Antibody contacts on a Dermacentor F-box only protein 41-like target

The target is an F-box only protein 41-like sequence from Dermacentor, possibly a single domain of the protein. The binder is an antibody Fv, made of a heavy and a light variable domain, and numbering runs sequentially along each chain. All structures and outcomes here come from prediction, not measurement, and real binding may differ.

Target sequence: MLGKCWPELQVLCIGGRNLTLASLCCILRSCVNLSSFEIDRGRDIDEGSAAVLAEAGLQRIQQLYLTHTVISPGAVMILHGGCPRLKNISVVLHRRDFDSSSAFSNFVAGFRALQQTAPFDTFVRLGFTDEQEYLAEEKK

Starting design: VH: QVQLQQSGPELVRPGVSVKISCKGSGYTFQQIYIHWVKQSHAESLEWIGVIYVIFQYANYNQKFKDKATMTVDISSSTAYLELARLTSEDSAIYYCARRERDDRYFDYWGQGTLVTVSS VL: DIVMTQTPKFLLVSAGDKVTITCKASQSDTKYLTWYQQKPGQSPKLLIYYISNRYTGVPDRFTGSGYGTDFTFTISTVQAEDLAVYFCQQSTPLHLTFGGGTKVEIK

Predicted starting complex, target first:
């Protein structure tokens, strides 16, 4: 296992649709010095997956980047509440996971407010499934 | 200093909806999470869900997902619980409770709101 | 879902007695076991958090302990003002579960 070969590993980027939740948990449990973790082209992360990942080792991570990897808003909230060391998070959201445009806008605004008021709080860097959606939210 | 003041008792007929309020004071409303808890009798507490105030986003206990709707009004520092299509099984005391982001316990509770569904 | 089994359901004791209440979780250990006190006509109040930490202002006679799935709450010398229902609470990232409660009455 990767963590057994590199126990001092602090930064890891890993990805692909074949990357299972069990594999991610194994990596997190093995790489105990990991502080920055990126998942590229991963499977979608729901509330259950987020809870399992938090317990496996994400609670130790300071920086989490989800690239081409969608996370539900409920899962983001579980990571926000369950990962106290998390200072930077980059996530990809899907607008259809929200009941309305205002619910989506309120969620995005909440993370912007955290970024502006508490430098030691969780920062959220929001990715969208479409860059045009992100630019439209920034203009609001 | 810290207070959670809930709305008064409700006596309602079956099939109606009710909306309970929980007004916070003595702390920064956006920096905490509000939970709702149902007490059907003296020895029965059930978790309904949590609303992450600054994000205005709610996570529900699956048991209550079709019954309860949690919302907040940040400008008035007030959280709301709406209960739909009431039956006698919904008769209970409903509490709001707060926690800080990183805490796993409720440091302050509202005084409770009695909901009575008459047949 | 985690089930919290709390025993006993009732205790009738004299002032000065030791009270012991247990909670057993249906699944593996948790760090986030909490005890609340609910006096008649009042809302719950926090006593012990994270198994053994007394919340601010909580008297020394209230203690908590536990390991794995087995947790214990103790009042070393019960006082008349301790008449209440006591609840344990377990927390996970997805869910919170309360014990069934223990009513403590003082002779």
């Amino acid at each position: 296992m990767l963590g057994k070969c590199w126990p001092e590993l602090q930064v890891l980027c890993i990805g692909g649709r074949n990357l299972t939740l069990a594999s991610l948990c194994c990596i997190l449990r093995s790489c105990v010095n990991l502080s920055s973790f990126e998942i590229d082209r991963g499977r979608d992360i729901d509330e259950g997956s987020a809870a399992v990942l938090a317990e496996a080792g994400l609670q130790r991570i300071q920086q989490l980047y989800l690239t081409h990897t969608v996370i539900s808003p409920g899962a983001v909230m579980i990571l926000h509440g369950g990962c106290p060391r998390l200072k930077n998070i980059s996530v990809v959201l899907h607008r259809r996971d929200f009941d309305s445009s205002s619910a989506f806008s309120n969620f995005v605004a909440g993370f912007r407010a955290l970024q502006q008021t508490a430098p030691f709080d969780t920062f959220v860097r929001l990715g969208f499934t479409d860059e045009q959606e992100y630019l439209a939210e920034e203009k609001k | 200093q810290v207070q959670l003041q809930q709305s008064g008792p409700e006596l309602v007929r079956p099939g109606v909806s009710v909306k309970i309020s929980c007004k916070g004071s003595g702390y920064t409303f956006q920096q905490i999470y509000i939970h709702w808890v149902k007490q059907s009798h003296a020895e029965s507490l059930e978790w309904i869900g949590v609303i992450y105030v600054i994000f205005q986003y709610a996570n529900y206990n699956q048991k209550f997902k079709d019954k309860a709707t949690m919302t907040v009004d940040i400008s008035s520092s007030t959280a709301y619980l709406e209960l739909a299509r009431l039956t006698s099984e919904d008769s209970a005391i409903y509490y709001c409770a707060r926690r800080e982001r990183d805490d796993r316990y409720f440091d302050y509770w509202g005084q409770g709101t009695l909901v009575t569904v008459s047949s | 879902d985690i089930v919290m089994t709390q025993t006993p359901k009732f205790l009738l004791v004299s002032a000065g007695d030791k009270v012991t209440i247990t909670c057993k979780a249906s699944q593996s250990d948790t760090k986030y076991l909490t005890w609340y006190q609910q006096k008649p006509g009042q809302s719950p109040k926090l006593l012990i958090y994270y198994i053994s930490n007394r919340y601010t202002g909580v008297p020394d006679r209230f203690t908590g302990s536990g390991y794995g799935t087995d947790f214990t709450f103790t009042i070393s010398t019960v006082q008349a003002e301790d008449l209440a229902v006591y609840f344990c609470q377990q927390s996970t990232p997805l869910h919170l579960t309360f014990g069934g409660g223990t009513k403590v009455e003082i002779k």

The starting design sits on a largely helical surface. In CDR-H2, heavy-chain Y52, F55 and Y57 gather around target M77. F55 also reaches target H80, F107, G110 and F111, while Y57 hydrogen-bonds to the backbone of target G74. Heavy-chain I54 rests on target G110, A113 and L114. Heavy-chain Y33 hydrogen-bonds to target H80, and heavy-chain R101 and R104 to the target backbone at H80 and G81, respectively. In CDR-L3, light-chain P93 lies against target A51 and E55, and L94 against target E47 and A51.

Step 1. With heavy-chain I54V, predicted binding stays about level with the starting design. Valine, one carbon smaller, keeps the contact with target L114 but lets go of G110 and A113. Those lost contacts seem to count for little here. The starting design remains the best design so far.

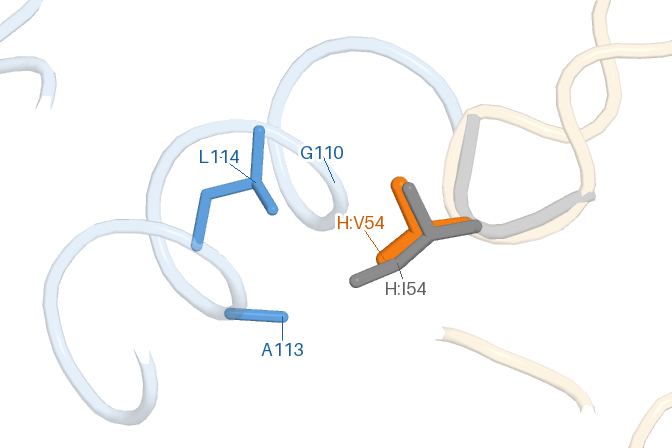
Heavy-chain I54V beside target G110, A113 and L114, with the old side chain gray, the new one orange and target residues blue. Here and below, any dashes link polar atoms that lie close in one sampled model; the text counts only contacts that most of the models share.

Step 2. The effect of heavy-chain Y52T+F55M+N59D is a large drop in predicted binding. The variant has no reliable placement on the target, so its contacts cannot be read. Two aromatic rings leave target M77, and a negative charge appears where N59 grazed target G74, M77 and I78. Any of these could be responsible, and none is kept.

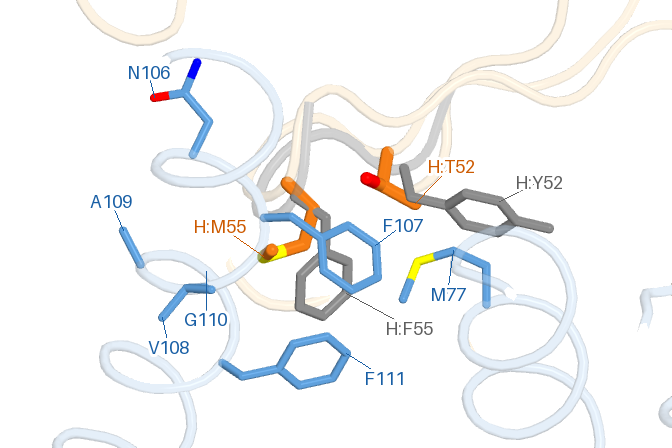
Heavy-chain F55M and Y52T laid onto the earlier design's pose, near target M77, F107, G110 and F111.

Step 3. Heavy-chain Y33W+F55Y and light-chain L94M are made together, and the predicted outcome is a steep decline. The model cannot settle on a complex. Tryptophan adds bulk beside target H80, tyrosine brings a hydroxyl into the mostly nonpolar surroundings of F55, and methionine replaces a branched side chain at target A51. Their effects cannot be separated, and all are discarded.

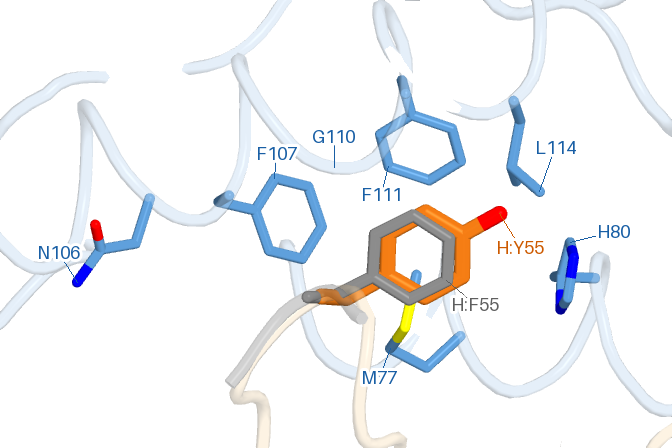
Heavy-chain F55Y laid onto the earlier design's pose, among target M77, H80, F107, F111 and L114.

Step 4. Consider light-chain P93L, which is predicted to help binding. Proline touched target A51 and E55, whereas leucine packs against A51, I78 and G82. Neighboring light-chain L94 gains target G48, although heavy-chain Y57 loses its hydrogen bond to target G74. The longer nonpolar side chain probably pays off by covering the hydrophobic surface between A51 and I78. This becomes the best design so far.

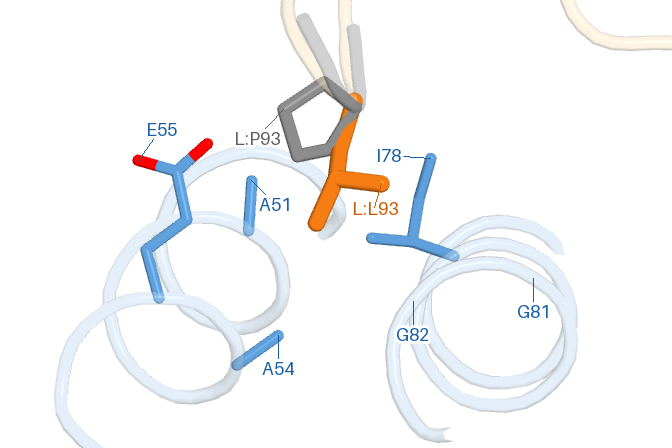
Light-chain P93L with target A51, E55, I78 and G82.

Step 5. For heavy-chain I54V+Y57R with light-chain L94I, predicted binding falls far below the best design so far. No dependable pose emerges. I54V was tolerated alone, which casts suspicion on the other changes. Arginine puts a charge where the ring of Y57 covered target P73, G74, M77, F98 and F107, and isoleucine reshapes the contact with target A51 and I78. The set is dropped.

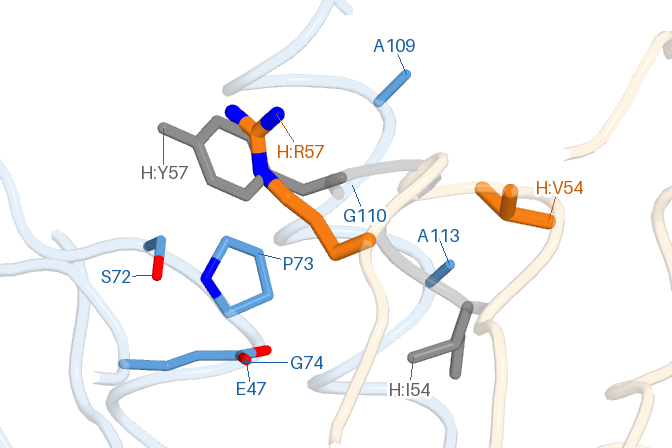
Heavy-chain Y57R and I54V near target P73, G74, G110 and A113.

Step 6. The effect of heavy-chain Y52P is weaker predicted binding. Proline still touches target M77, as tyrosine did, so the contacts do not explain the loss. The tyrosine may fill this space better or support the shape of CDR-H2, and it stays.

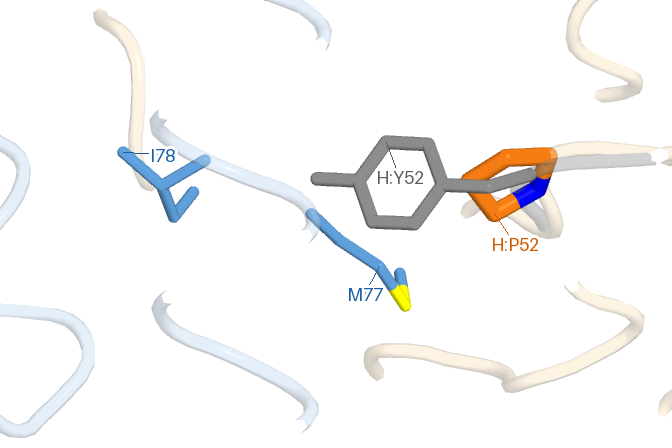
Heavy-chain Y52P beside target M77 and I78.

Step 7. Heavy-chain Y33F+I54L and light-chain L96N are introduced, and the predicted outcome is an improvement. F33 still rests on target H80 and G81 but, lacking a hydroxyl, no longer hydrogen-bonds to them, so those bonds appear dispensable. L54 meets target G110, A113 and L114 just as isoleucine did, while heavy-chain F55 loses a contact with L114. Light-chain position 96 has no stable target contact before or after. Nothing here explains the gain or singles out one change, and all three carry forward.

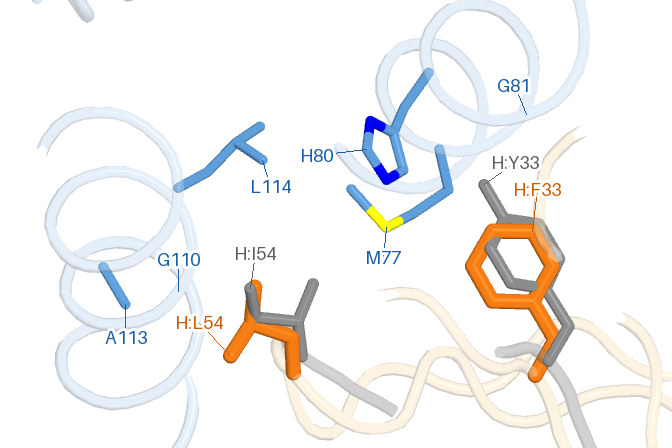
Heavy-chain I54L and Y33F with target H80, G81, G110, A113 and L114.

Step 8. Take light-chain T92S, which is predicted to make little difference to binding. Neither threonine nor serine holds a lasting contact with the target, which fits the small effect of removing a methyl group. T92 is retained.

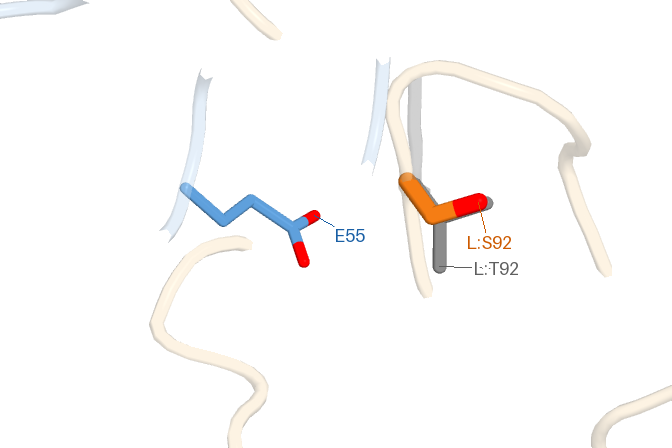
Light-chain T92S with target E55.

Step 9. With heavy-chain T28N, predicted binding is about equal to that of the best design so far. One small polar side chain replaces another in CDR-H1, and both lie away from the target. The change is not adopted.

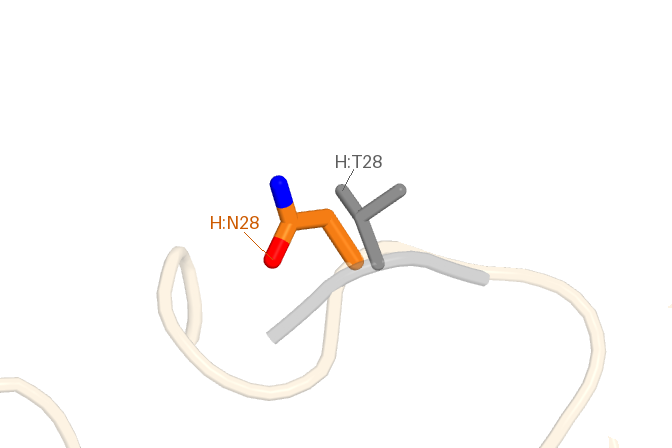
Heavy-chain T28N, with no target residue close enough to be drawn.

Step 10. The effect of heavy-chain Y52F+L54F with light-chain L94F is a severe loss of predicted binding. The variant cannot be placed with confidence. Position 52 loses its hydroxyl, and rigid rings replace leucines that lay against target G110 and A113 on one side and G48 and A51 on the other. Crowding against these helices is plausible but unproven. The changes are set aside.

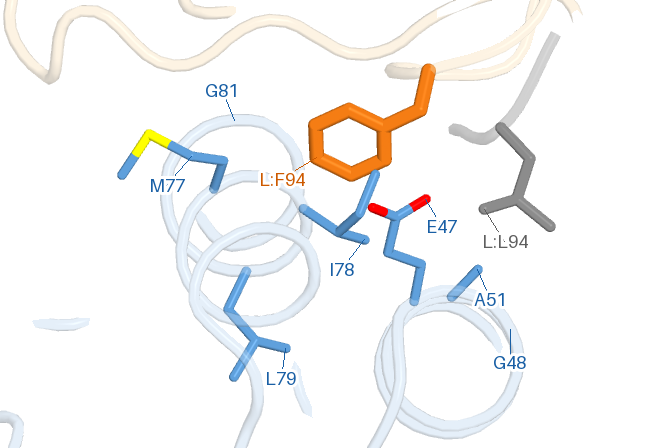
Light-chain L94F laid onto the earlier design's pose, near target E47, G48, A51 and I78.

Step 11. The binder receives heavy-chain Q31V+Y52F+R101S, and the predicted outcome is a sharp decline. The binding arrangement becomes uncertain. Q31 had no regular target contact, but R101 hydrogen-bonded to the backbone of target H80 and C83, which serine is probably too short to reach. Y52F also alters the residue at target M77, so the blame cannot be assigned. Nothing is kept.

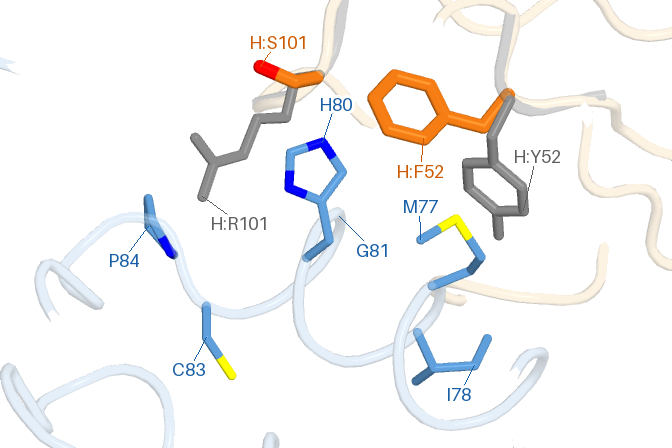
Heavy-chain R101S and Y52F laid onto the earlier design's pose, near target M77, H80 and C83.

Step 12. Now consider heavy-chain Y52K, which is predicted to hurt binding badly. This change alone leaves the model without a trustworthy pose. A flexible, charged side chain is likely a poor substitute for a ring against nonpolar target M77. Together with step 6, this suggests that Y52 matters more than its modest contact implies, and it is retained.

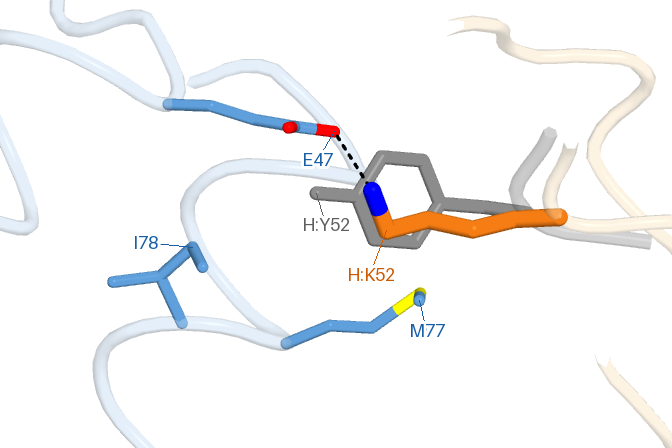
Heavy-chain Y52K with target E47, M77 and I78.

Step 13. For heavy-chain Y52I+F55L+R101H, predicted binding is far weaker than in the best design so far. No convincing complex forms in the model. Isoleucine and leucine remain hydrophobic but lack the flat rings that met target M77, and histidine has less reach than arginine toward the target backbone at H80 and C83. Shape and length may both matter, though neither is tested alone. The variant is discarded.

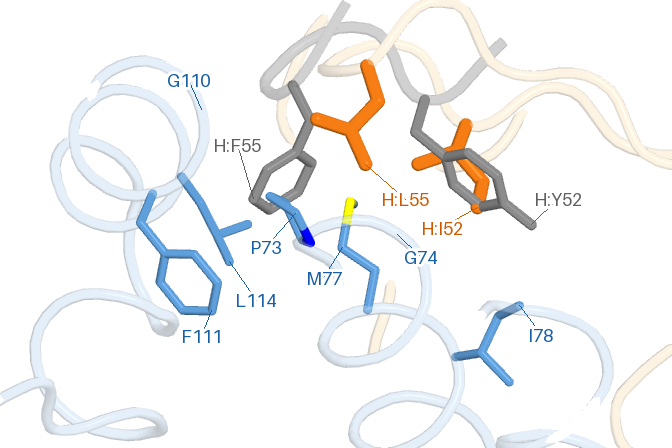
Heavy-chain F55L and Y52I near target M77, G110, F111 and L114.

Step 14. The effect of heavy-chain R101L+R104Y with light-chain L94F is a major reduction in predicted binding. The pose is unresolved. Leucine's side chain cannot make the hydrogen bonds of R101, while R104 was only brushing target Q59, G81 and G82. L94F again puts a ring where leucine lay against target G48 and A51. The cause remains ambiguous, and the set is dropped.

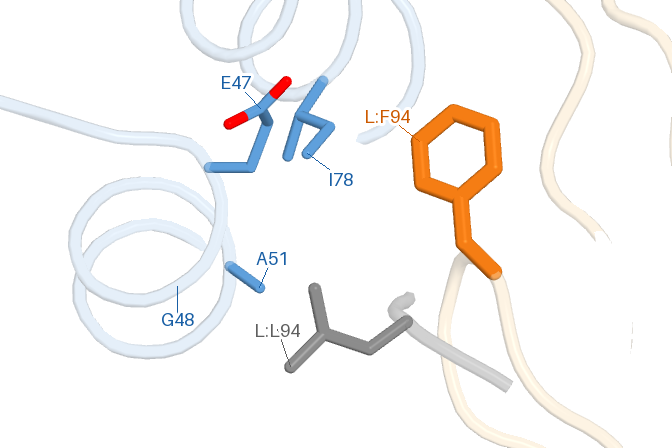
Light-chain L94F with target E47, G48, A51 and I78.

Step 15. Heavy-chain N59S is made, and the predicted outcome is essentially no change. Asparagine skimmed target E47, G74, M77 and I78, and the shorter serine skims only E47. Such light contacts seem to contribute little. N59 stays.

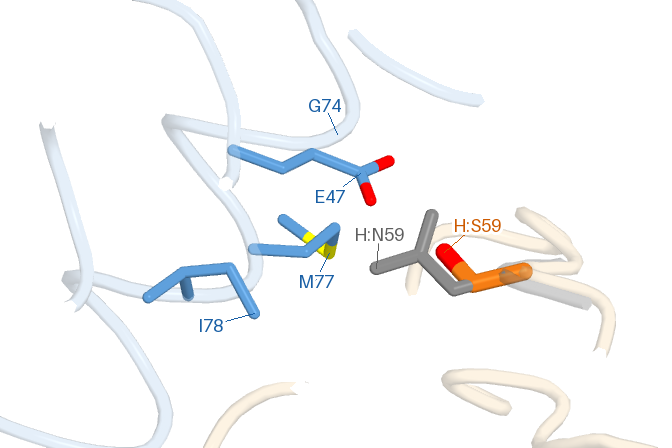
Heavy-chain N59S with target E47, G74, M77 and I78.

Step 16. Take heavy-chain I32F, which is predicted to strengthen binding. Neither side chain makes a consistent contact with the target, but heavy-chain N59 gains a hydrogen bond to the backbone of target G74. The effect is presumably indirect, perhaps through better packing among the binder's loops. The change is kept.

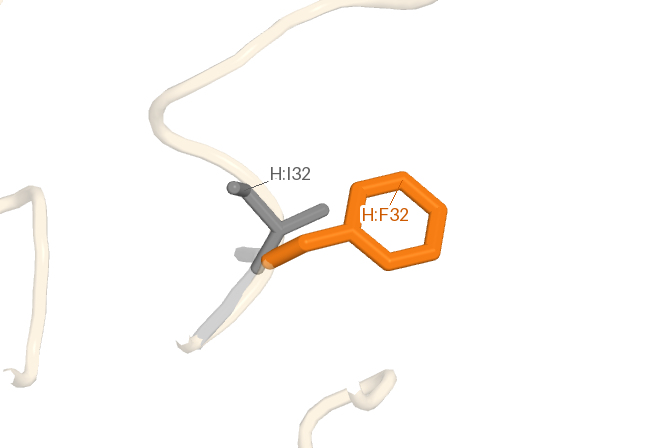
Heavy-chain I32F, with no target residue near enough to be drawn.

The design from step 16 is the best overall, combining heavy-chain I32F+Y33F+I54L with light-chain P93L+L96N. It is predicted to bind far better than the start, and its interface is modelled with confidence.

Final design: VH: QVQLQQSGPELVRPGVSVKISCKGSGYTFQQFFIHWVKQSHAESLEWIGVIYVLFQYANYNQKFKDKATMTVDISSSTAYLELARLTSEDSAIYYCARRERDDRYFDYWGQGTLVTVSS VL: DIVMTQTPKFLLVSAGDKVTITCKASQSDTKYLTWYQQKPGQSPKLLIYYISNRYTGVPDRFTGSGYGTDFTFTISTVQAEDLAVYFCQQSTLLHNTFGGGTKVEIK

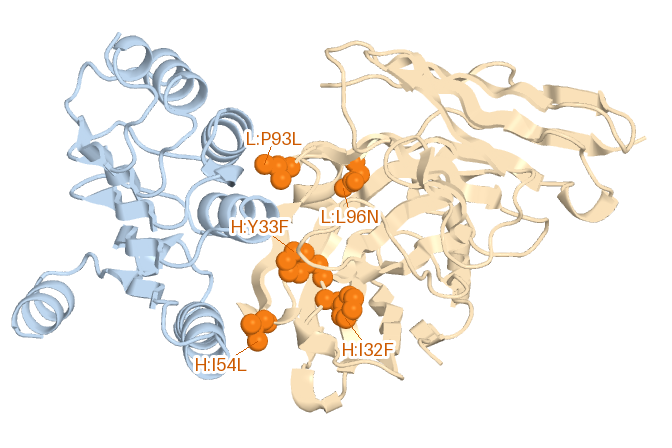
The whole final complex, with the target pale blue, the binder pale orange and the side chains that differ from the start as orange spheres.

The predictions favor aromatic cover around target M77, supplied by heavy-chain Y52, F55 and Y57. The case is clearest for Y52, since F55 and Y57 are changed only in combinations. They also favor leucine at light-chain 93, reaching target A51, I78 and G82, with L94 beside it on target E47, G48 and A51. Heavy-chain 54 accepts an aliphatic side chain against target L114, and heavy-chain 33 can meet target H80 and G81 with a plain phenyl ring. The polar anchors in the final model go to the target backbone, from heavy-chain R101 to H80 and C83 and from heavy-chain Y57 and N59 to G74. Behind the interface, phenylalanine is preferred to isoleucine at heavy-chain 32.

The predictions argue against proline or lysine at heavy-chain 52. More tentatively, because the evidence comes from combined changes, they discourage replacing heavy-chain F55, Y57 or R101, or light-chain L94, and placing a bulky ring at heavy-chain 54.